Reading a Helical Minibinder Against a Gamma-Glutamylcyclotransferase Family Protein

The target is a gamma-glutamylcyclotransferase family protein from Verrucomicrobiota; the sequence shown may be one domain of it. Enzymes of this family typically release 5-oxoproline from gamma-glutamyl compounds.

Target sequence: MNTGKLLFVYGTLKRACSNHHYLSNQEFVGAARTTPGFCLYALDGFPGMVAMPDEREGVVGEIWSVDAAALVRLDGLEGLTEGMYRREIVPLLAPYANRGIEGYLYARSIQGRHEVGSTWNE

The site mixes several kinds of surface. Phe46, Leu77, Met84 and Tyr85 offer nonpolar and aromatic contacts, Asp44, Glu78 and Glu82 are acidic, and Arg73, Arg108 and Arg113 are basic. His21 and Tyr22 lie on a helix at one side.

The binder is a 70-residue helical minibinder, and its second and third helices face the target.

Starting binder sequence: MTVEERAEAVVARLKREFRAEIAKLSDEEEKARLRHLFSRKVHKALHKNGVPLPAGDPYVARFRAFLKAQ

Structures and effects alike are computed, not measured: each effect comes from comparing how a structure prediction model rates the interfaces. Each variant is built on the current lead, the best design so far, and takes its place only if the calculation favors it.

Variant 1. The replacements are A32G, on binder helix 2, and L53D, on helix 3. Together they are strongly disfavored by the calculation. In the starting design Ala32 only grazes the target's Met84 and Arg108, while Leu53 rests against the target's Arg73. The variant has no reliable predicted pose, so its new contacts cannot be read. Glycine's tendency to loosen helices may contribute.

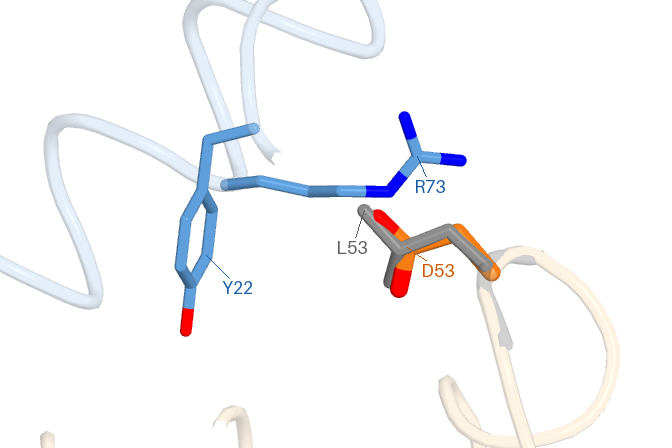
L53D, with the old side chain in gray, the new one in orange and target residues Tyr22 and Arg73 in blue, laid onto the earlier design's pose. Throughout, dashed lines are the polar contacts of just the one model drawn; the text goes by what most predictions agree on, which may be fewer bonds.

Variant 2. E29Q and A32Q both fall on helix 2, facing the target's Arg108. The calculation strongly disfavors the pair. Glu29 forms a salt bridge with Arg108 in the current lead; Gln29 holds no steady contact, and Gln32 adds only a glancing touch on the target's Glu82. Losing the negative charge beside a basic residue is a likely cause.

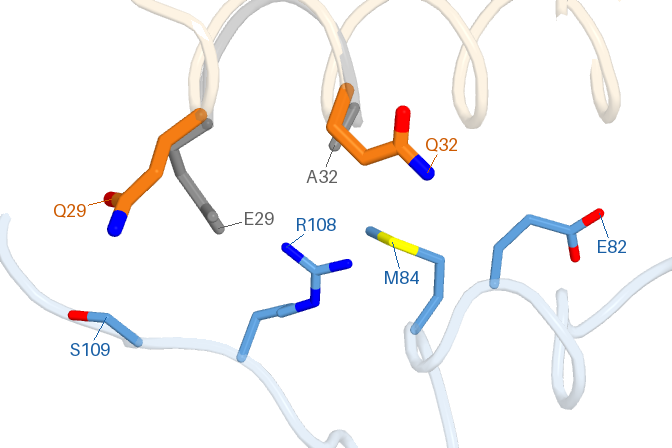
E29Q and A32Q beside target residues Glu82, Met84, Arg108 and Ser109.

Variant 3. R33V and H43V put valine at two helix 2 positions. This variant, too, is strongly disfavored by the calculation. Arg33 sits near the target's Arg113, a like charge, whereas His43 hydrogen-bonds to the target's Tyr22 and packs against Leu77. The model cannot place the variant confidently. Valine cannot replace the side-chain hydrogen bond of His43, which may matter, but the two effects are not separated.

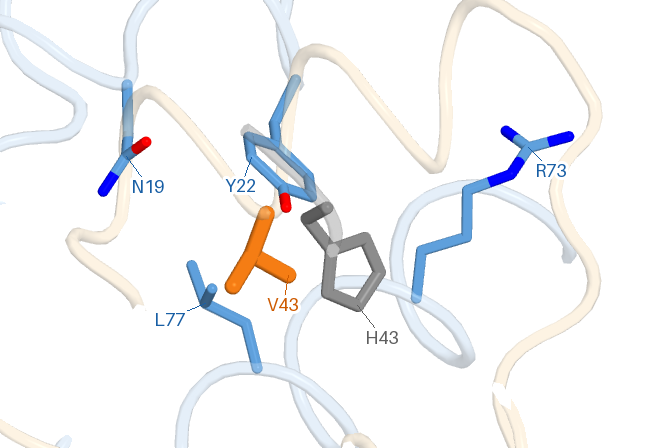
H43V near target residues Asn19, Tyr22, Arg73 and Leu77, laid onto the earlier design's pose.

Variant 4. Here R33F, on helix 2, accompanies L53M, on helix 3. Strongly disfavored by the calculation, the pair leaves the starting design as the current lead. Phe33 would remove the positive charge near the target's Arg113, and Met53 would keep a nonpolar side chain near Arg73. Neither change obviously explains the size of the loss, and the predicted pose is too uncertain to help.

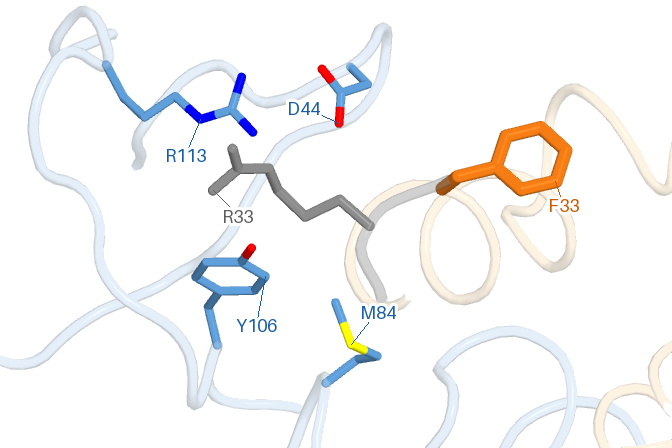
R33F near target residues Asp44, Met84, Tyr106 and Arg113, laid onto the earlier design's pose.

Variant 5. E29R reverses a charge on helix 2, and L53V shortens a nonpolar side chain on helix 3. The calculation strongly disfavors this combination. Glu29 pairs with the target's Arg108, so an arginine there would probably meet repulsion instead. Leu53 packs on the target's Arg73, but without a dependable pose the contribution of Val53 stays unknown.

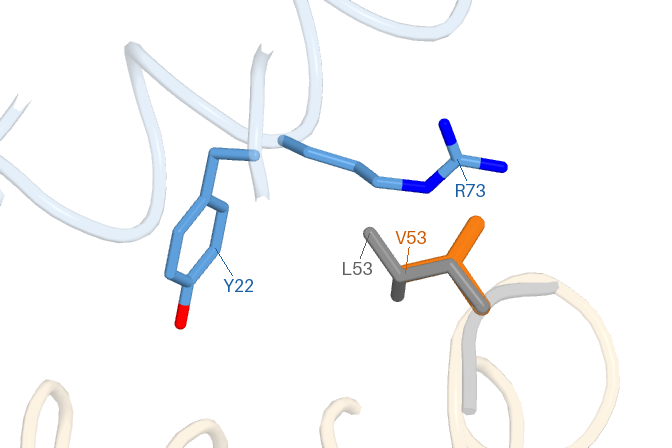
L53V near target residues Tyr22 and Arg73, laid onto the earlier design's pose.

Variant 6. Both replacements, L53H and R64L, lie on helix 3. They are strongly disfavored by the calculation. Leu53 contacts the target's Arg73, and Arg64 hydrogen-bonds to the backbone of the target's Gly76. Leucine's side chain cannot form that hydrogen bond, a plausible part of the loss, though the new interface is not confidently predicted.

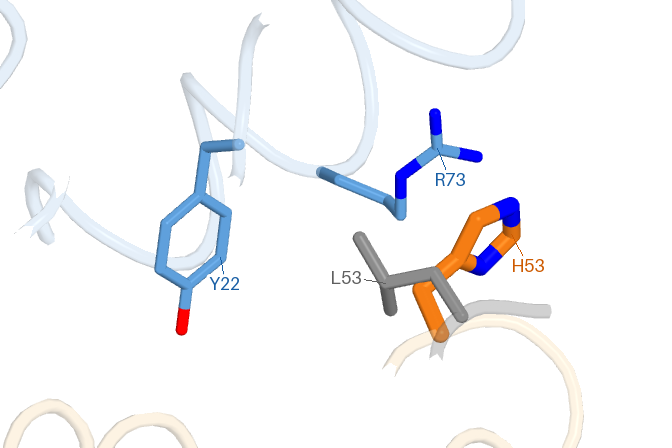
L53H near target residues Tyr22 and Arg73.

Variant 7. R64F is tested alone. By itself it is strongly disfavored by the calculation. Phe64 still packs on the target's Gly76, but the hydrogen bond from Arg64 to that residue's backbone disappears. The inference is that aromatic bulk does not make up for the lost polar contact.

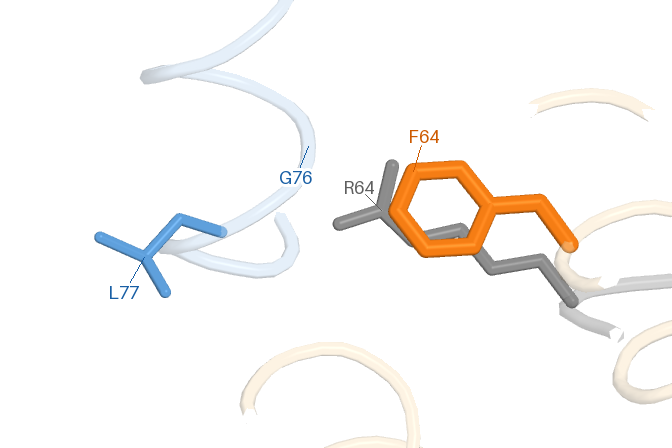
R64F against target residues Gly76 and Leu77.

Variant 8. E29L and L37D exchange charged and nonpolar character at two helix 2 positions. The calculation strongly disfavors the result. Leu29 cannot keep the salt bridge to the target's Arg108. Leu37 makes only slight contact with the target's Asp44 and Phe46, and an aspartate there would probably be repelled by Asp44. No trustworthy pose shows which change costs more.

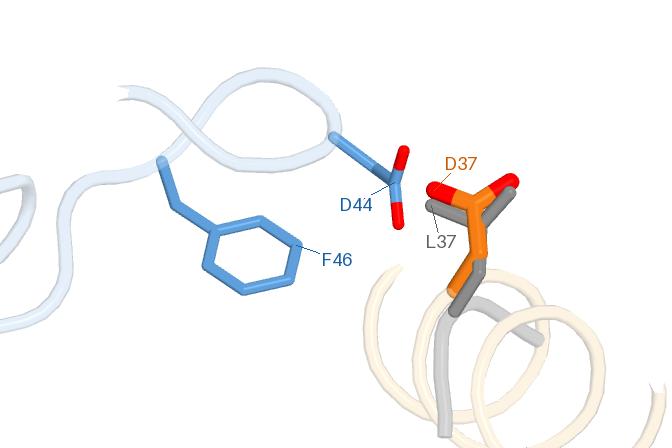
L37D near target residues Asp44 and Phe46, laid onto the earlier design's pose.

Variant 9. E29N and A32S place two small polar side chains on helix 2. The pair is plainly disfavored by the calculation, though less severely than the variants before it. Asn29 merely grazes the target's Arg108 where Glu29 has a salt bridge, and Ser32 touches much what Ala32 does. The missing charge at position 29 is the likelier weakness, even though Arg40 gains a hydrogen bond to the backbone of the target's Leu77.

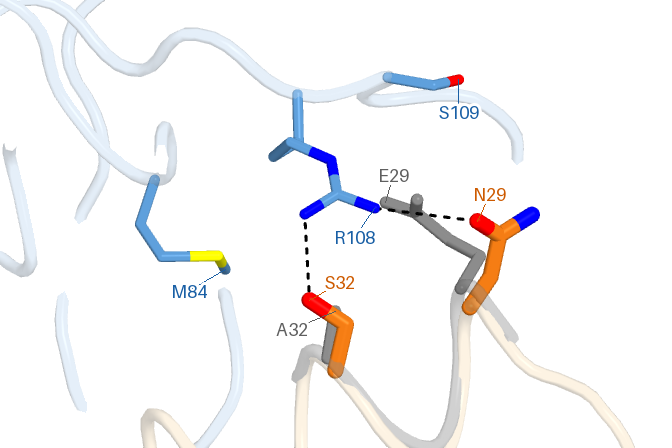
E29N and A32S near target residues Met84, Arg108 and Ser109.

Variant 10. E29K and R33I alter two helix 2 positions near the target's basic residues. Once more the calculation strongly disfavors the variant. Lys29 would set a positive charge against the target's Arg108 in place of the salt bridge, a likely penalty. Ile33 removes a positive charge near Arg113, yet no confident interface emerges.

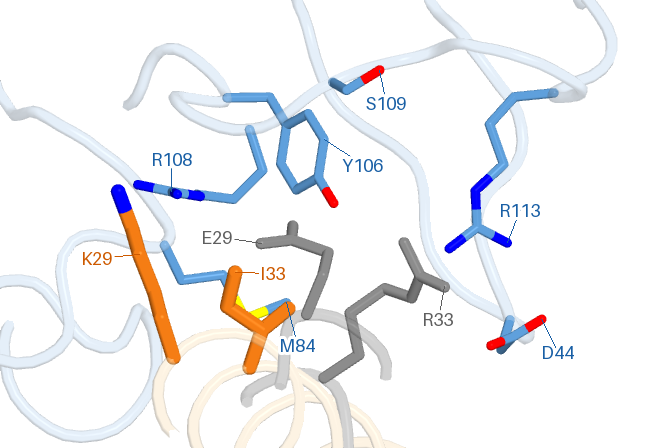
E29K and R33I near target residues Asp44, Met84, Tyr106, Arg108, Ser109 and Arg113.

Variant 11. R33A is a single replacement on helix 2. It is strongly disfavored by the calculation, so position 33 matters in its own right. The listed contacts do not say why: Arg33 shows only a like charge near the target's Arg113, and the variant's pose is unreliable.

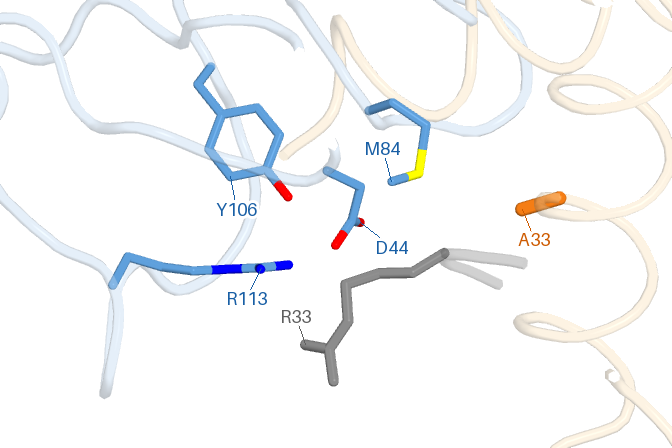
R33A near target residues Asp44, Met84, Tyr106 and Arg113, laid onto the earlier design's pose.

Variant 12. A32R and H36F enlarge one helix 2 side chain and make another fully nonpolar. The pair is favored by the calculation and becomes the current lead. Arg32 packs on the target's Met84 and Arg108, despite the like charge of Arg108. Phe36 gives up a hydrogen bond to the backbone of Leu77 but packs on Phe46, Glu78, Gly79, Met84 and Tyr85. Arg33 also gains a salt bridge with the target's Asp44. Added contact area may explain the gain, which cannot be divided between the two.

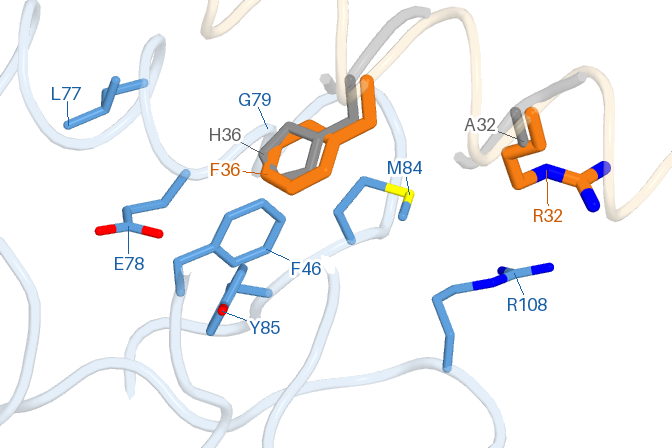
A32R and H36F among target residues Phe46, Leu77, Glu78, Gly79, Met84, Tyr85 and Arg108.

Variant 13. R32Q and R64L remove two arginines from the new lead. The calculation strongly disfavors their removal. Gln32 loses the packing on the target's Met84 and Arg108 and only brushes Glu82; Leu64 has no steady contact where Arg64 packs on Gly76. Lost side-chain reach is a reasonable explanation, shared between both positions.

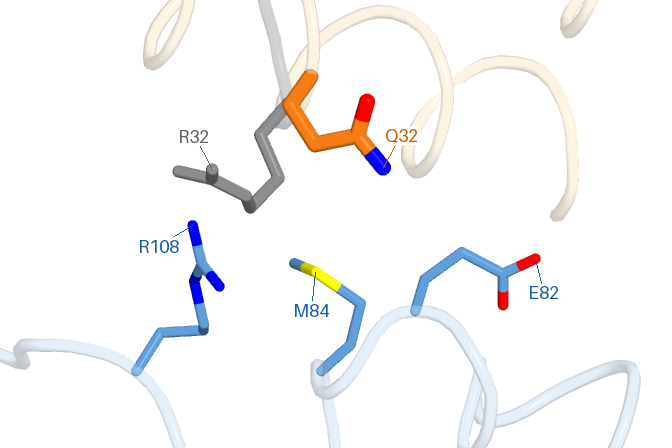
R32Q near target residues Glu82, Met84 and Arg108.

Variant 14. F36I tests a smaller nonpolar side chain at the center of helix 2. Alone, it is strongly disfavored by the calculation. Phe36 packs across the target's Phe46, Glu78, Gly79, Met84 and Tyr85, and isoleucine lacks its flat aromatic ring. That difference probably matters, although the variant has no confident pose to confirm it.

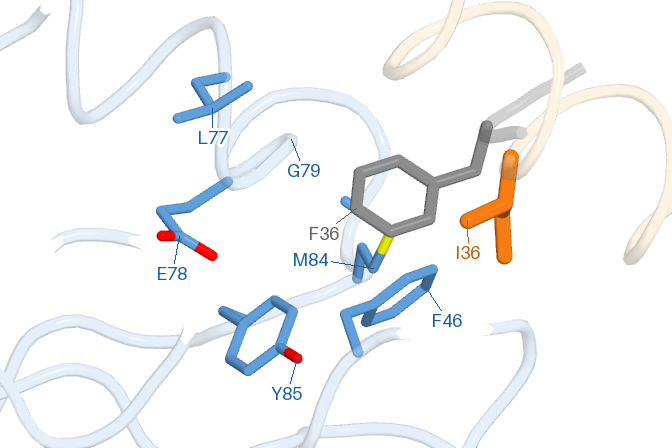
F36I among target residues Phe46, Leu77, Glu78, Gly79, Met84 and Tyr85.

Variant 15. S39D and R40A are neighbors on helix 2. Together they are strongly disfavored by the calculation. Arg40 forms a salt bridge with the target's Glu78, hydrogen-bonds to the backbone of Leu77 and packs on Phe46; alanine can make neither polar contact. That is the likelier loss, but Asp39, near Gly76, is not tested separately.

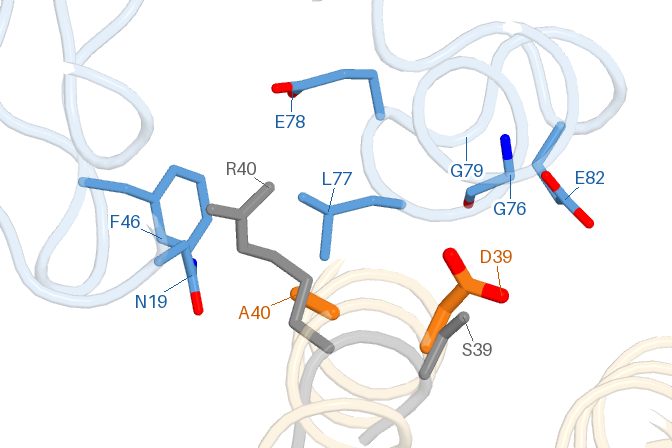
S39D and R40A near target residues Asn19, Phe46, Gly76, Leu77, Glu78, Gly79 and Glu82, laid onto the earlier design's pose.

Variant 16. H47Y lies on helix 2 and P54D on helix 3. The calculation favors the pair, which becomes the current lead. Tyr47 keeps the packing of His47 on the target's His21, and Asp54, like Pro54, only skims Arg73. Nearby, Lys44 and Leu53 now reach His21, while His43 gains Arg73 and loses Leu77. Tyrosine's larger ring may help, but the credit remains shared.

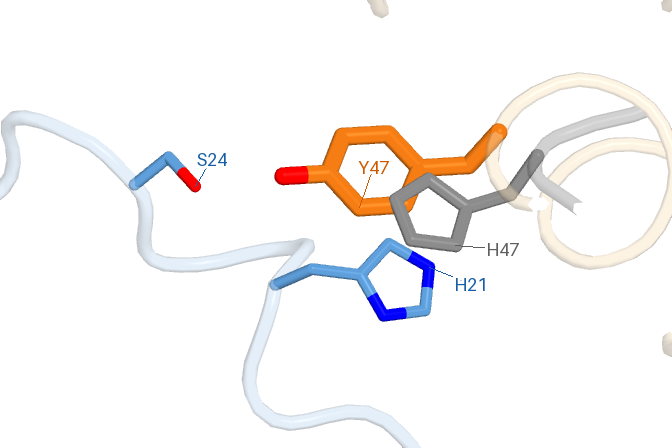
H47Y near target residues His21 and Ser24.

Variant 17. F36W enlarges the aromatic side chain on helix 2, and K68H changes helix 3. The variant is strongly disfavored by the calculation. Yet Trp36 keeps the contacts of Phe36 and adds a hydrogen bond to the backbone of the target's Leu77, while His68 hydrogen-bonds to Glu82. Elsewhere, Lys44 loses His21 and Arg64 loses Gly76. The contacts do not settle why the total is so poor.

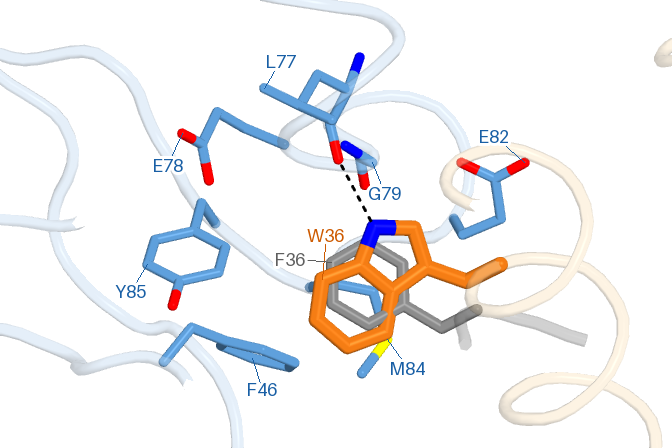
F36W among target residues Phe46, Leu77, Glu78, Gly79, Glu82, Met84 and Tyr85.

Variant 18. R33Q swaps a charged side chain for a neutral polar one on helix 2. It is neither favored nor disfavored by the calculation, and the lead stands. Arg33 has a salt bridge with the target's Asp44 but a like charge near Arg113; Gln33 hydrogen-bonds to Tyr106 and Arg113 instead. One set of polar contacts seems to offset the other.

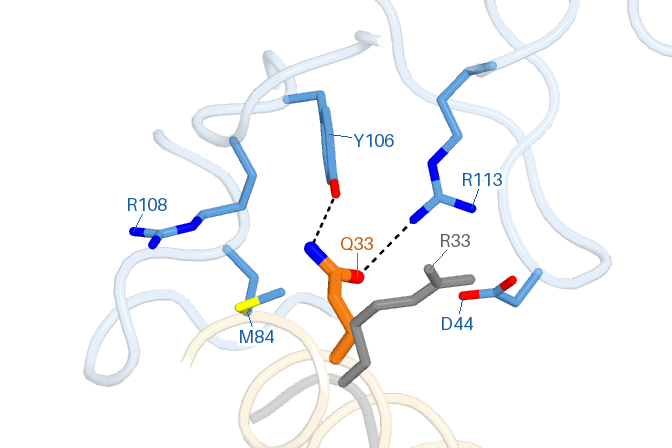
R33Q near target residues Asp44, Met84, Tyr106, Arg108 and Arg113.

Variant 19. H43Q is a single polar replacement on helix 2. It is favored by the calculation and becomes the lead. Gln43 keeps packing on the target's Tyr22, gives up contact with Arg73 and gains a hydrogen bond to His21. That new polar contact is a plausible source of the gain.

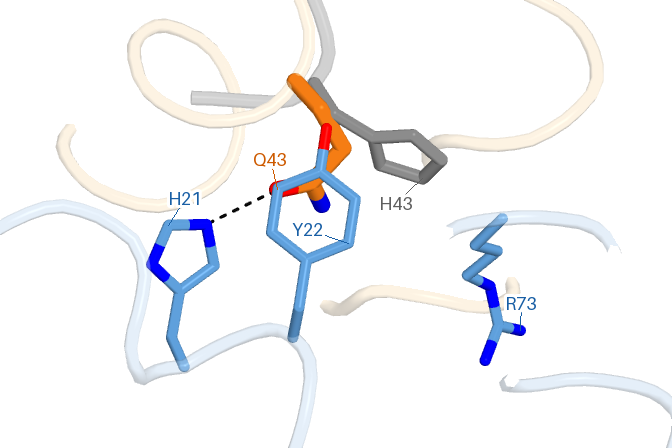
H43Q near target residues His21, Tyr22 and Arg73.

The last lead is the best design overall, and the calculation strongly favors it over the start. It carries A32R, H36F, H43Q, H47Y and P54D.

Final binder sequence: MTVEERAEAVVARLKREFRAEIAKLSDEEEKRRLRFLFSRKVQKALYKNGVPLDAGDPYVARFRAFLKAQ

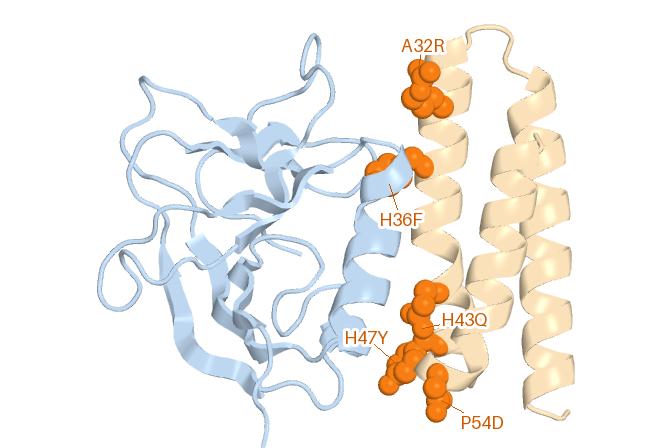
The whole final complex, with the target in pale blue, the binder in pale orange and the side chains that differ from the start as orange spheres.

What this target wants, as far as the predictions show, is a helix 2 that matches a varied surface. At position 36 they favor phenylalanine against Phe46, Met84 and Tyr85; isoleucine fails alone, and tryptophan fails alongside K68H. Glutamate at 29 suits Arg108, and every neutral or positive substitute loses, though always with a partner change. Arginine at 40 answers Glu78, with the same caution. Arginine at 32 appears useful for its reach, but is never isolated.

Position 33 favors a polar side chain: alanine fails in the starting design, while glutamine matches arginine in a later lead. Toward His21 and Tyr22, glutamine at 43 is favored on its own, and tyrosine at 47 only together with P54D. On helix 3, the predictions favor keeping Leu53 near Arg73 and Arg64 beside Gly76; phenylalanine at 64 fails alone, but the evidence at 53 comes entirely from paired changes. Best avoided are losing the negative charge facing Arg108, trimming the aromatic at 36, and assuming that more contacts always mean a better design.